Substitutions in a minibinder against a CinA C-terminal domain-containing protein

The binder covers an exposed strand and the flanking helices and loops of a CinA C-terminal domain-containing protein from Pseudomonadota. All structures and binding changes described here are computational predictions, not observations.

Target sequence: MFFDFSLLSQTKKILQIAEEKNLKIAIAESCTGGLLSALFTEIPGSSKVLECGFVVYSNQAKIEMLAVNKQTLEKFGAVSEEIAQEMAQGVLKNSAADIAIAITGIAGPDGGSDEKPVGLVYIALNKLVRKFYFSGNRHEIRKSTLISALQMIENAIQTRS

Starting binder, 81 residues: MFFLYIAIVEEEEKGKKVPFAMIGDKSKQEKIKKFLLKVAFRIIKRFKEKYGENLKFKSITIYRQDLKTGEREKIYELNLN

Predicted complex (target, then binder):
Amino acid sequence: MFFDFSLLSQTKKILQIAEEKNLKIAIAESCTGGLLSALFTEIPGSSKVLECGFVVYSNQAKIEMLAVNKQTLEKFGAVSEEIAQEMAQGVLKNSAADIAIAITGIAGPDGGSDEKPVGLVYIALNKLVRKFYFSGNRHEIRKSTLISALQMIENAIQTRS
Amino acid sequence: MFFLYIAIVEEEEKGKKVPFAMIGDKSKQEKIKKFLLKVAFRIIKRFKEKYGENLKFKSITIYRQDLKTGEREKIYELNLN
């Protein structure tokens, strides 16, 4: 069972609130591989709220699909506050969404370094960016990322009129 | 109903494949296809700028993949040679 009851329940709540407020959500994913988008699609009626998902594993995909700046990527790396922010802006530019959520990080088991360890994840919501250090294996890091992304989305939609 | 739309640009010389993907509702499939094609041609342009204008590409292919079963259907193909 990939999506537990808690994830599905929170996603259903988010979709209900966003629909009531006529808000559209679009998603960009790197380290989560499309799991956040898929979680939304598990809830019937999600198409009223979810615009699309961008799955952008490679730097080339980030540049070409989301207009991420090549020089920013070279300077800060794909797992950075700067790139998470640019990914979210790219989502807003390339969709009709009111809310963009963008995820970049290191789910492992490989790809980490002393400065950027496995479990480092940045989540951007529009202009807000949060940095996380999650523990565990690849599955656990991805799940923790989904939980945190849902919480950021829920907070954002509850405060909008 | 949402699907995974996968585009693949294939280079002729070494057979290198450049995949990229988008999740979207089937009702917007033509808009998604047009966007993925635009991205595919940008990739081709950038590769030619980097490796030479004589670099040849074999194809652009777009698949629609079921999110639950993983079954993949080709919905578009453009031969470039």

On the binder's second strand, A21 and I23 form backbone hydrogen bonds with target V55 and G53. The binder's helix lies across target F54, E64 and M65. Each variant is made from the running best and compared with it, and substituted residues always belong to the binder.

The first variant, L36F+K50E, changes helix residues L36, which grazes target M65, and K50, which has no stable target contact. Here the pair raises predicted binding and is carried forward. F36 still only grazes M65 and E50 finds no steady partner, so the contacts do not explain the gain.

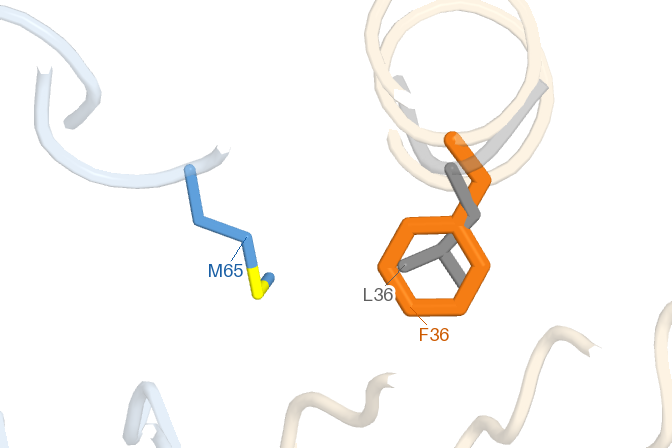
L36F beside target M65, with the old side chain in gray, the new one in orange and the target in blue. Throughout, dashed lines are the polar contacts of just the one model drawn; some don't hold up in repeat predictions, and the text doesn't count them.

F2T+A21M+R46Y replaces first-strand F2, which rests against target T41, S47 and L50, along with strand-pairing A21 and helix residue R46, which forms a salt bridge with target E64. Introducing these is expected to lower binding sharply, and they are dropped. No reliable bound structure emerges, and the loss cannot be assigned to one substitution.

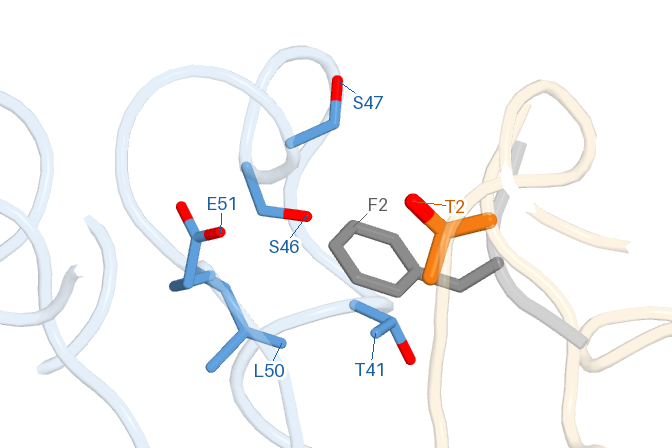
F2T with target T41, S47 and L50.

F2V alone changes the ring that meets target T41, S47 and L50. The prediction is greatly reduced binding, so F2 stays. The binder has no well-defined placement, probably because valine is too short to cover this patch.

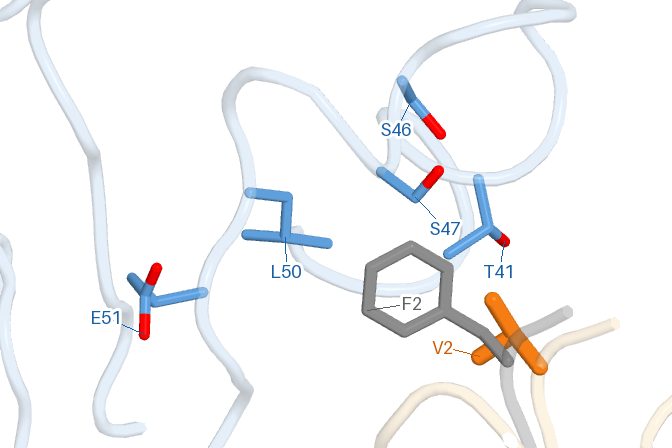
F2V with target T41, S47 and L50.

K33I+F47Y alters the helix, where K33 has no steady partner and F47 brushes target Q60. With this modification, predicted affinity falls, and neither substitution is kept. I33 and Y47 engage the target as little as their predecessors, while binder loop residue L67 loses contact with target T41, which may reflect a shift in seating.

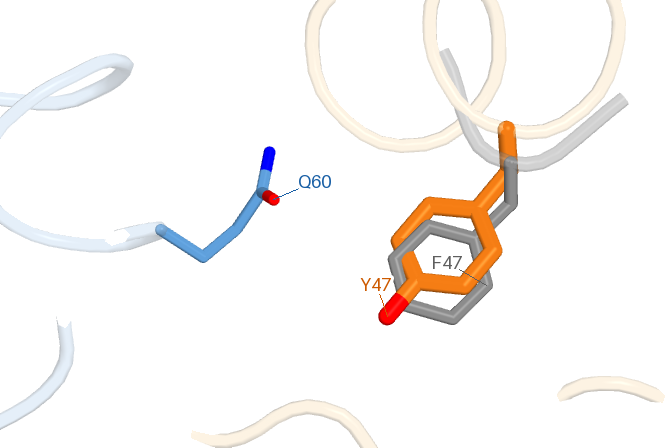
F47Y beside target Q60.

F2V+A21L+F36V changes the ring on target T41, S47 and L50, the alanine paired with V55, and the ring near M65. The computed result is that binding deteriorates severely, and the running best stands. The complex is poorly defined, which F2V could explain by itself.

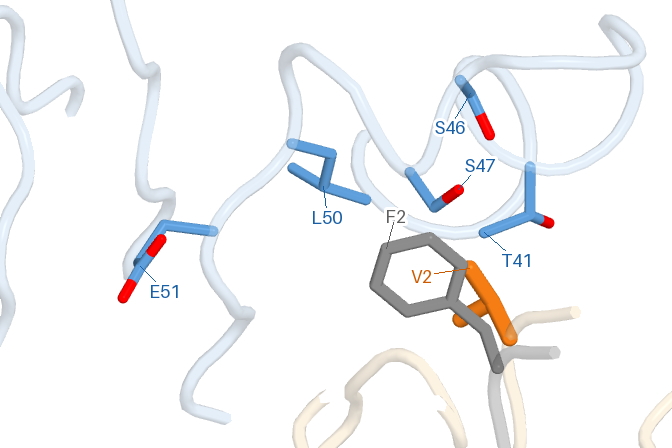
F2V with target T41, S46, S47, L50 and E51.

F2V+R46I replaces the same first-strand ring and the arginine bridging to target E64. Here the pair lowers predicted binding steeply and is discarded. Again no dependable complex emerges, and with F2V present the variant says little about R46.

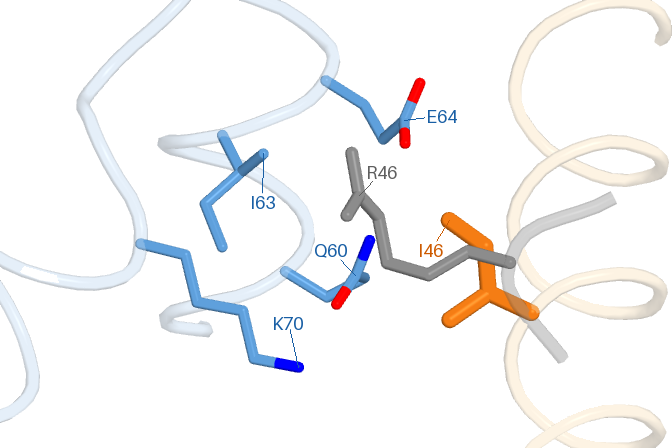
R46I with target Q60, I63, E64 and K70.

F36Y+R46Y puts tyrosine at the helix positions that graze target M65 and pair with target E64. Introducing both is predicted to lower binding greatly, so neither is retained. The binder's placement is uncertain even with F2 intact. Losing the positive charge opposite E64 is a plausible cause, although the added hydroxyl at position 36 may contribute.

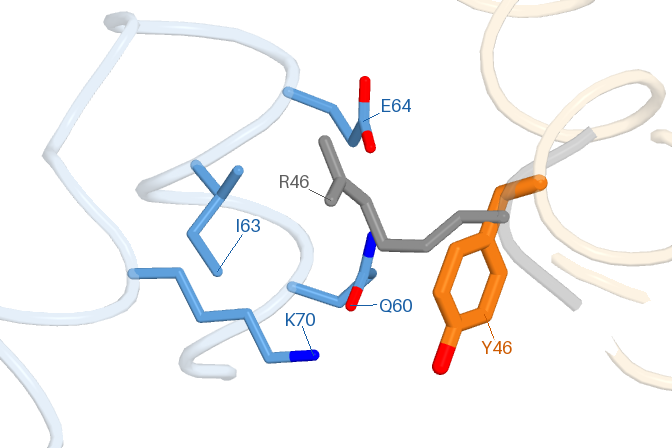
R46Y with target Q60, I63, E64 and K70.

A21K+K28R+F35A changes the backbone partner of target V55, a loop lysine salt-bridged to target E51, and a helix ring lying on target F54, M65 and N94. The predicted call is much weaker binding, and the variant is set aside. No convincing bound arrangement remains. Alanine may leave a hydrophobic gap and lysine may crowd the paired strands, but these effects are not separated.

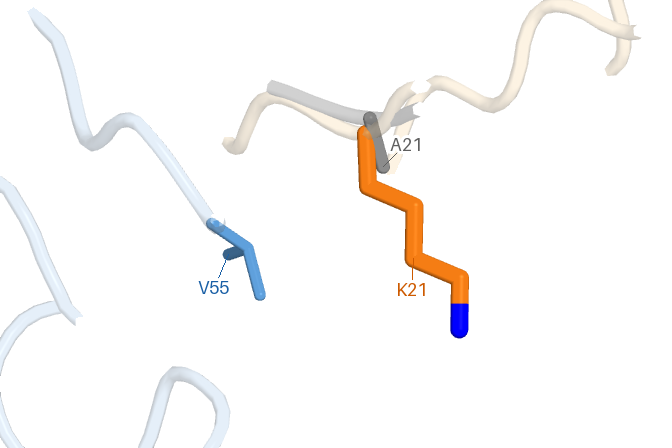
A21K beside target V55.

F2W enlarges the ring that contacts target T41, S47 and L50. Through this substitution modelled affinity rises, and the variant becomes the running best. W2 keeps those contacts and adds a hydrogen bond to target S46. The indole probably suits this partly polar patch because it combines a broad hydrophobic face with a hydrogen-bond donor.

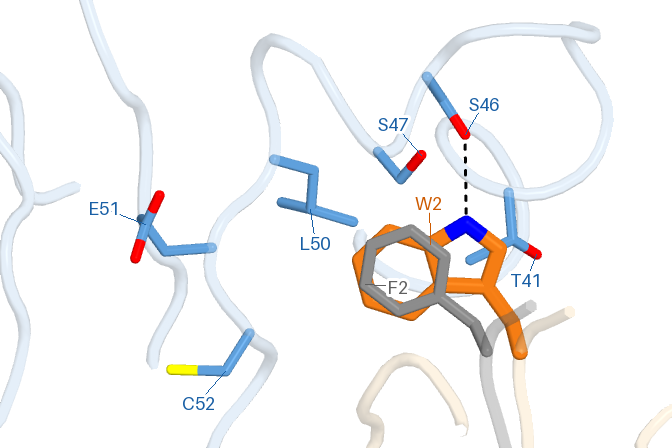
F2W with target T41, S46, S47 and L50.

V18I+E50R changes second-strand V18, which skims target Q60, and E50, which now lightly touches target K70. The predicted outcome is that binding deteriorates, so the running best is unchanged. I18 still only skims Q60, whereas R50 brings a positive charge close to K70, making repulsion the likelier explanation.

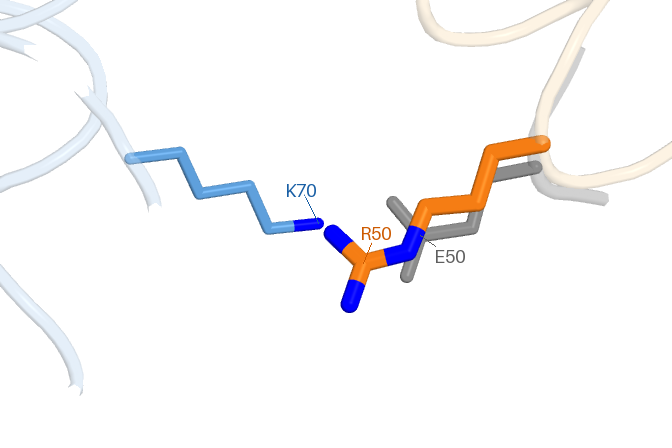
E50R beside target K70.

K28P+F35R replaces the lysine paired with target E51 and the ring covering target F54, M65 and N94. Here the combination lowers computed binding drastically and is dropped. The binder cannot be placed with confidence. Either substitution could be responsible, since proline cannot form the salt bridge and arginine brings charge to a largely hydrophobic patch.

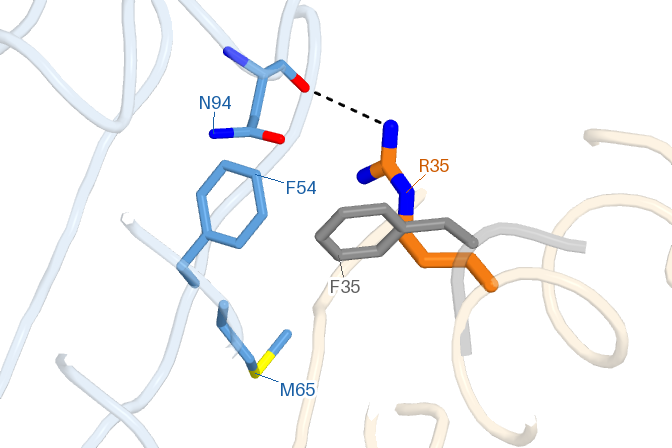
F35R with target F54, M65 and N94.

I23V+F36H shortens the strand residue lying against target G34, S37 and V55 and changes the ring near target M65. Introducing the pair is expected to lower binding, and it is not kept. V23 retains the backbone bond and touches S37 and G53 but loses G34 and V55, while H36 remains marginal. Reduced packing at position 23 is the likely, though not isolated, cause.

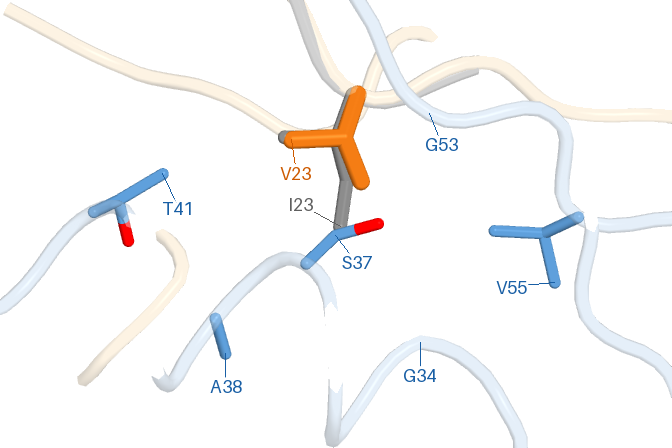
I23V with target G34, S37, G53 and V55.

V39A+F47L+S59D changes V39, which presses on target E64 and M65, F47, which brushes target Q60, and third-strand S59, which has no stable contact. The prediction is enhanced binding, and all three join the running best. A39 touches only E64, and L47 and D59 have no steady partners. Elsewhere, binder F20 gains contact with target A61 and E64, and binder R42 gains a salt bridge to E64, while R46 keeps its bridge but no longer packs there. A smaller residue at 39 may let the helix settle differently, although no substitution can be credited alone.

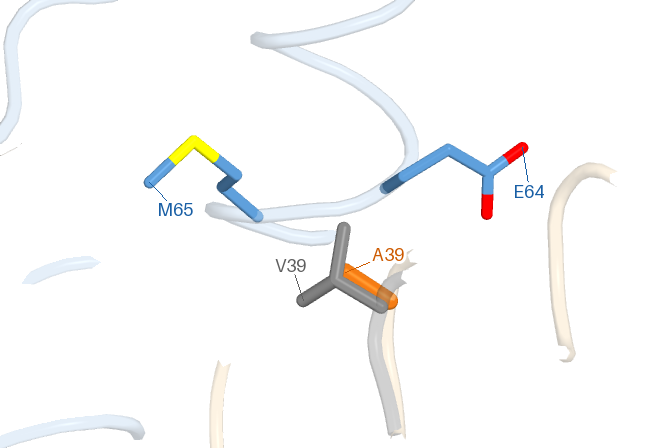
V39A with target E64 and M65.

W2F+L4K+K33L replaces the tryptophan hydrogen-bonded to target S46, together with L4 and K33, which lack steady contacts. With these changes predicted affinity falls sharply, and the running best stands. F2 keeps the packing but lacks the hydrogen bond, and K4 grazes target G33. Binder F20 loses target A61 and E64, and A39 loses E64, although F36 now rests on target M65 and E50 bridges to target K70. Because earlier designs tolerate F2, the other substitutions may add to the loss, perhaps through the new charge at position 4.

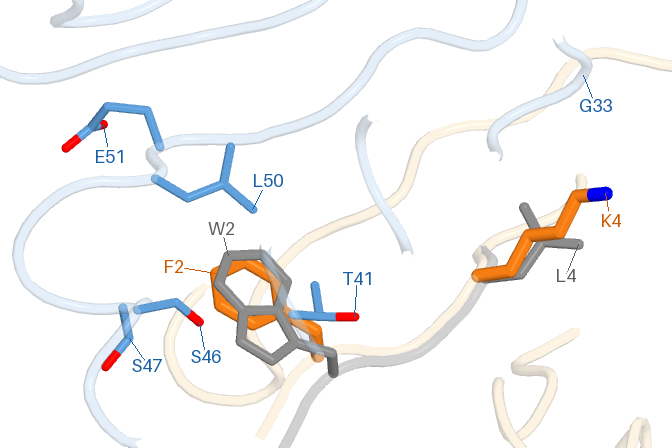
W2F+L4K with target G33, T41, S46, S47 and L50.

M22Q+A39S+I43Q puts polar side chains where M22 contacts target C52, F54 and M65, A39 contacts E64, and I43 contacts Q60 and E64. The computed result is that binding deteriorates greatly, and the variant is rejected. No trustworthy complex results, plausibly because these polar groups are costly to bury.

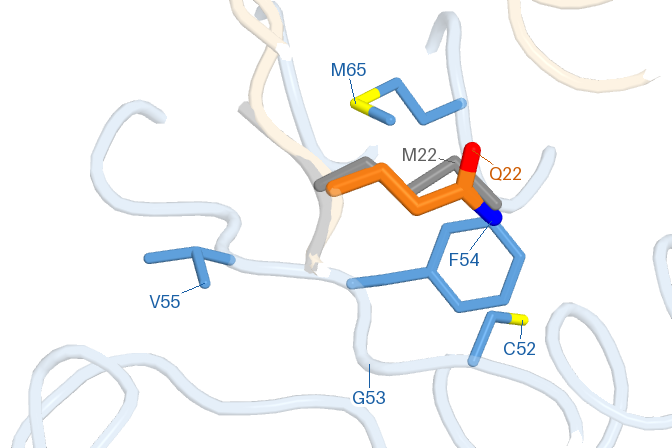
M22Q with target C52, F54 and M65.

The best design overall carries F2W+L36F+V39A+F47L+K50E+S59D. It is predicted to bind far better than the start, through a confidently modelled interface that also includes a salt bridge from binder K68 to target E42.

Final binder: MWFLYIAIVEEEEKGKKVPFAMIGDKSKQEKIKKFFLKAAFRIIKRLKEEYGENLKFKDITIYRQDLKTGEREKIYELNLN

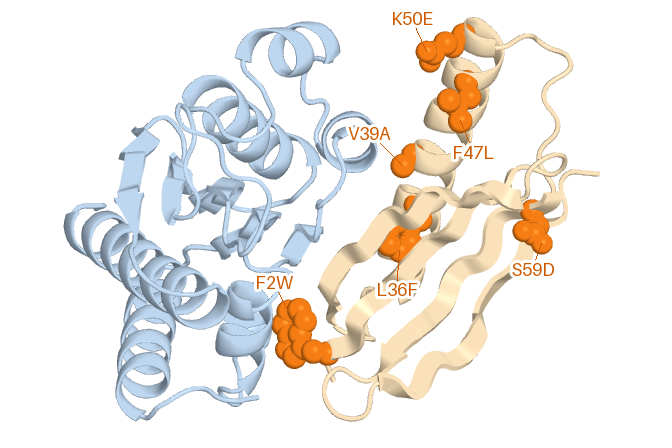
The final complex, with the target in pale blue, the binder in pale orange and side chains that differ from the start as orange spheres.

Against this target, the predictions favor a large aromatic residue at binder position 2, with tryptophan ahead of phenylalanine and valine far behind. The other preferences are less certain because they rest on combined substitutions and modelled contacts. They favor backbone pairing through A21 and I23, hydrophobic F20, M22 and F35 around target F54 and M65, and a small residue at 39 beside nonpolar I43. Positive side chains at 28, 42, 46 and 68 complement target E51, E64 and E42. The predictions argue against shrinking positions 2, 23 or 35, making the hydrophobic contacts polar, removing the salt bridges, or placing positive charge next to target K70.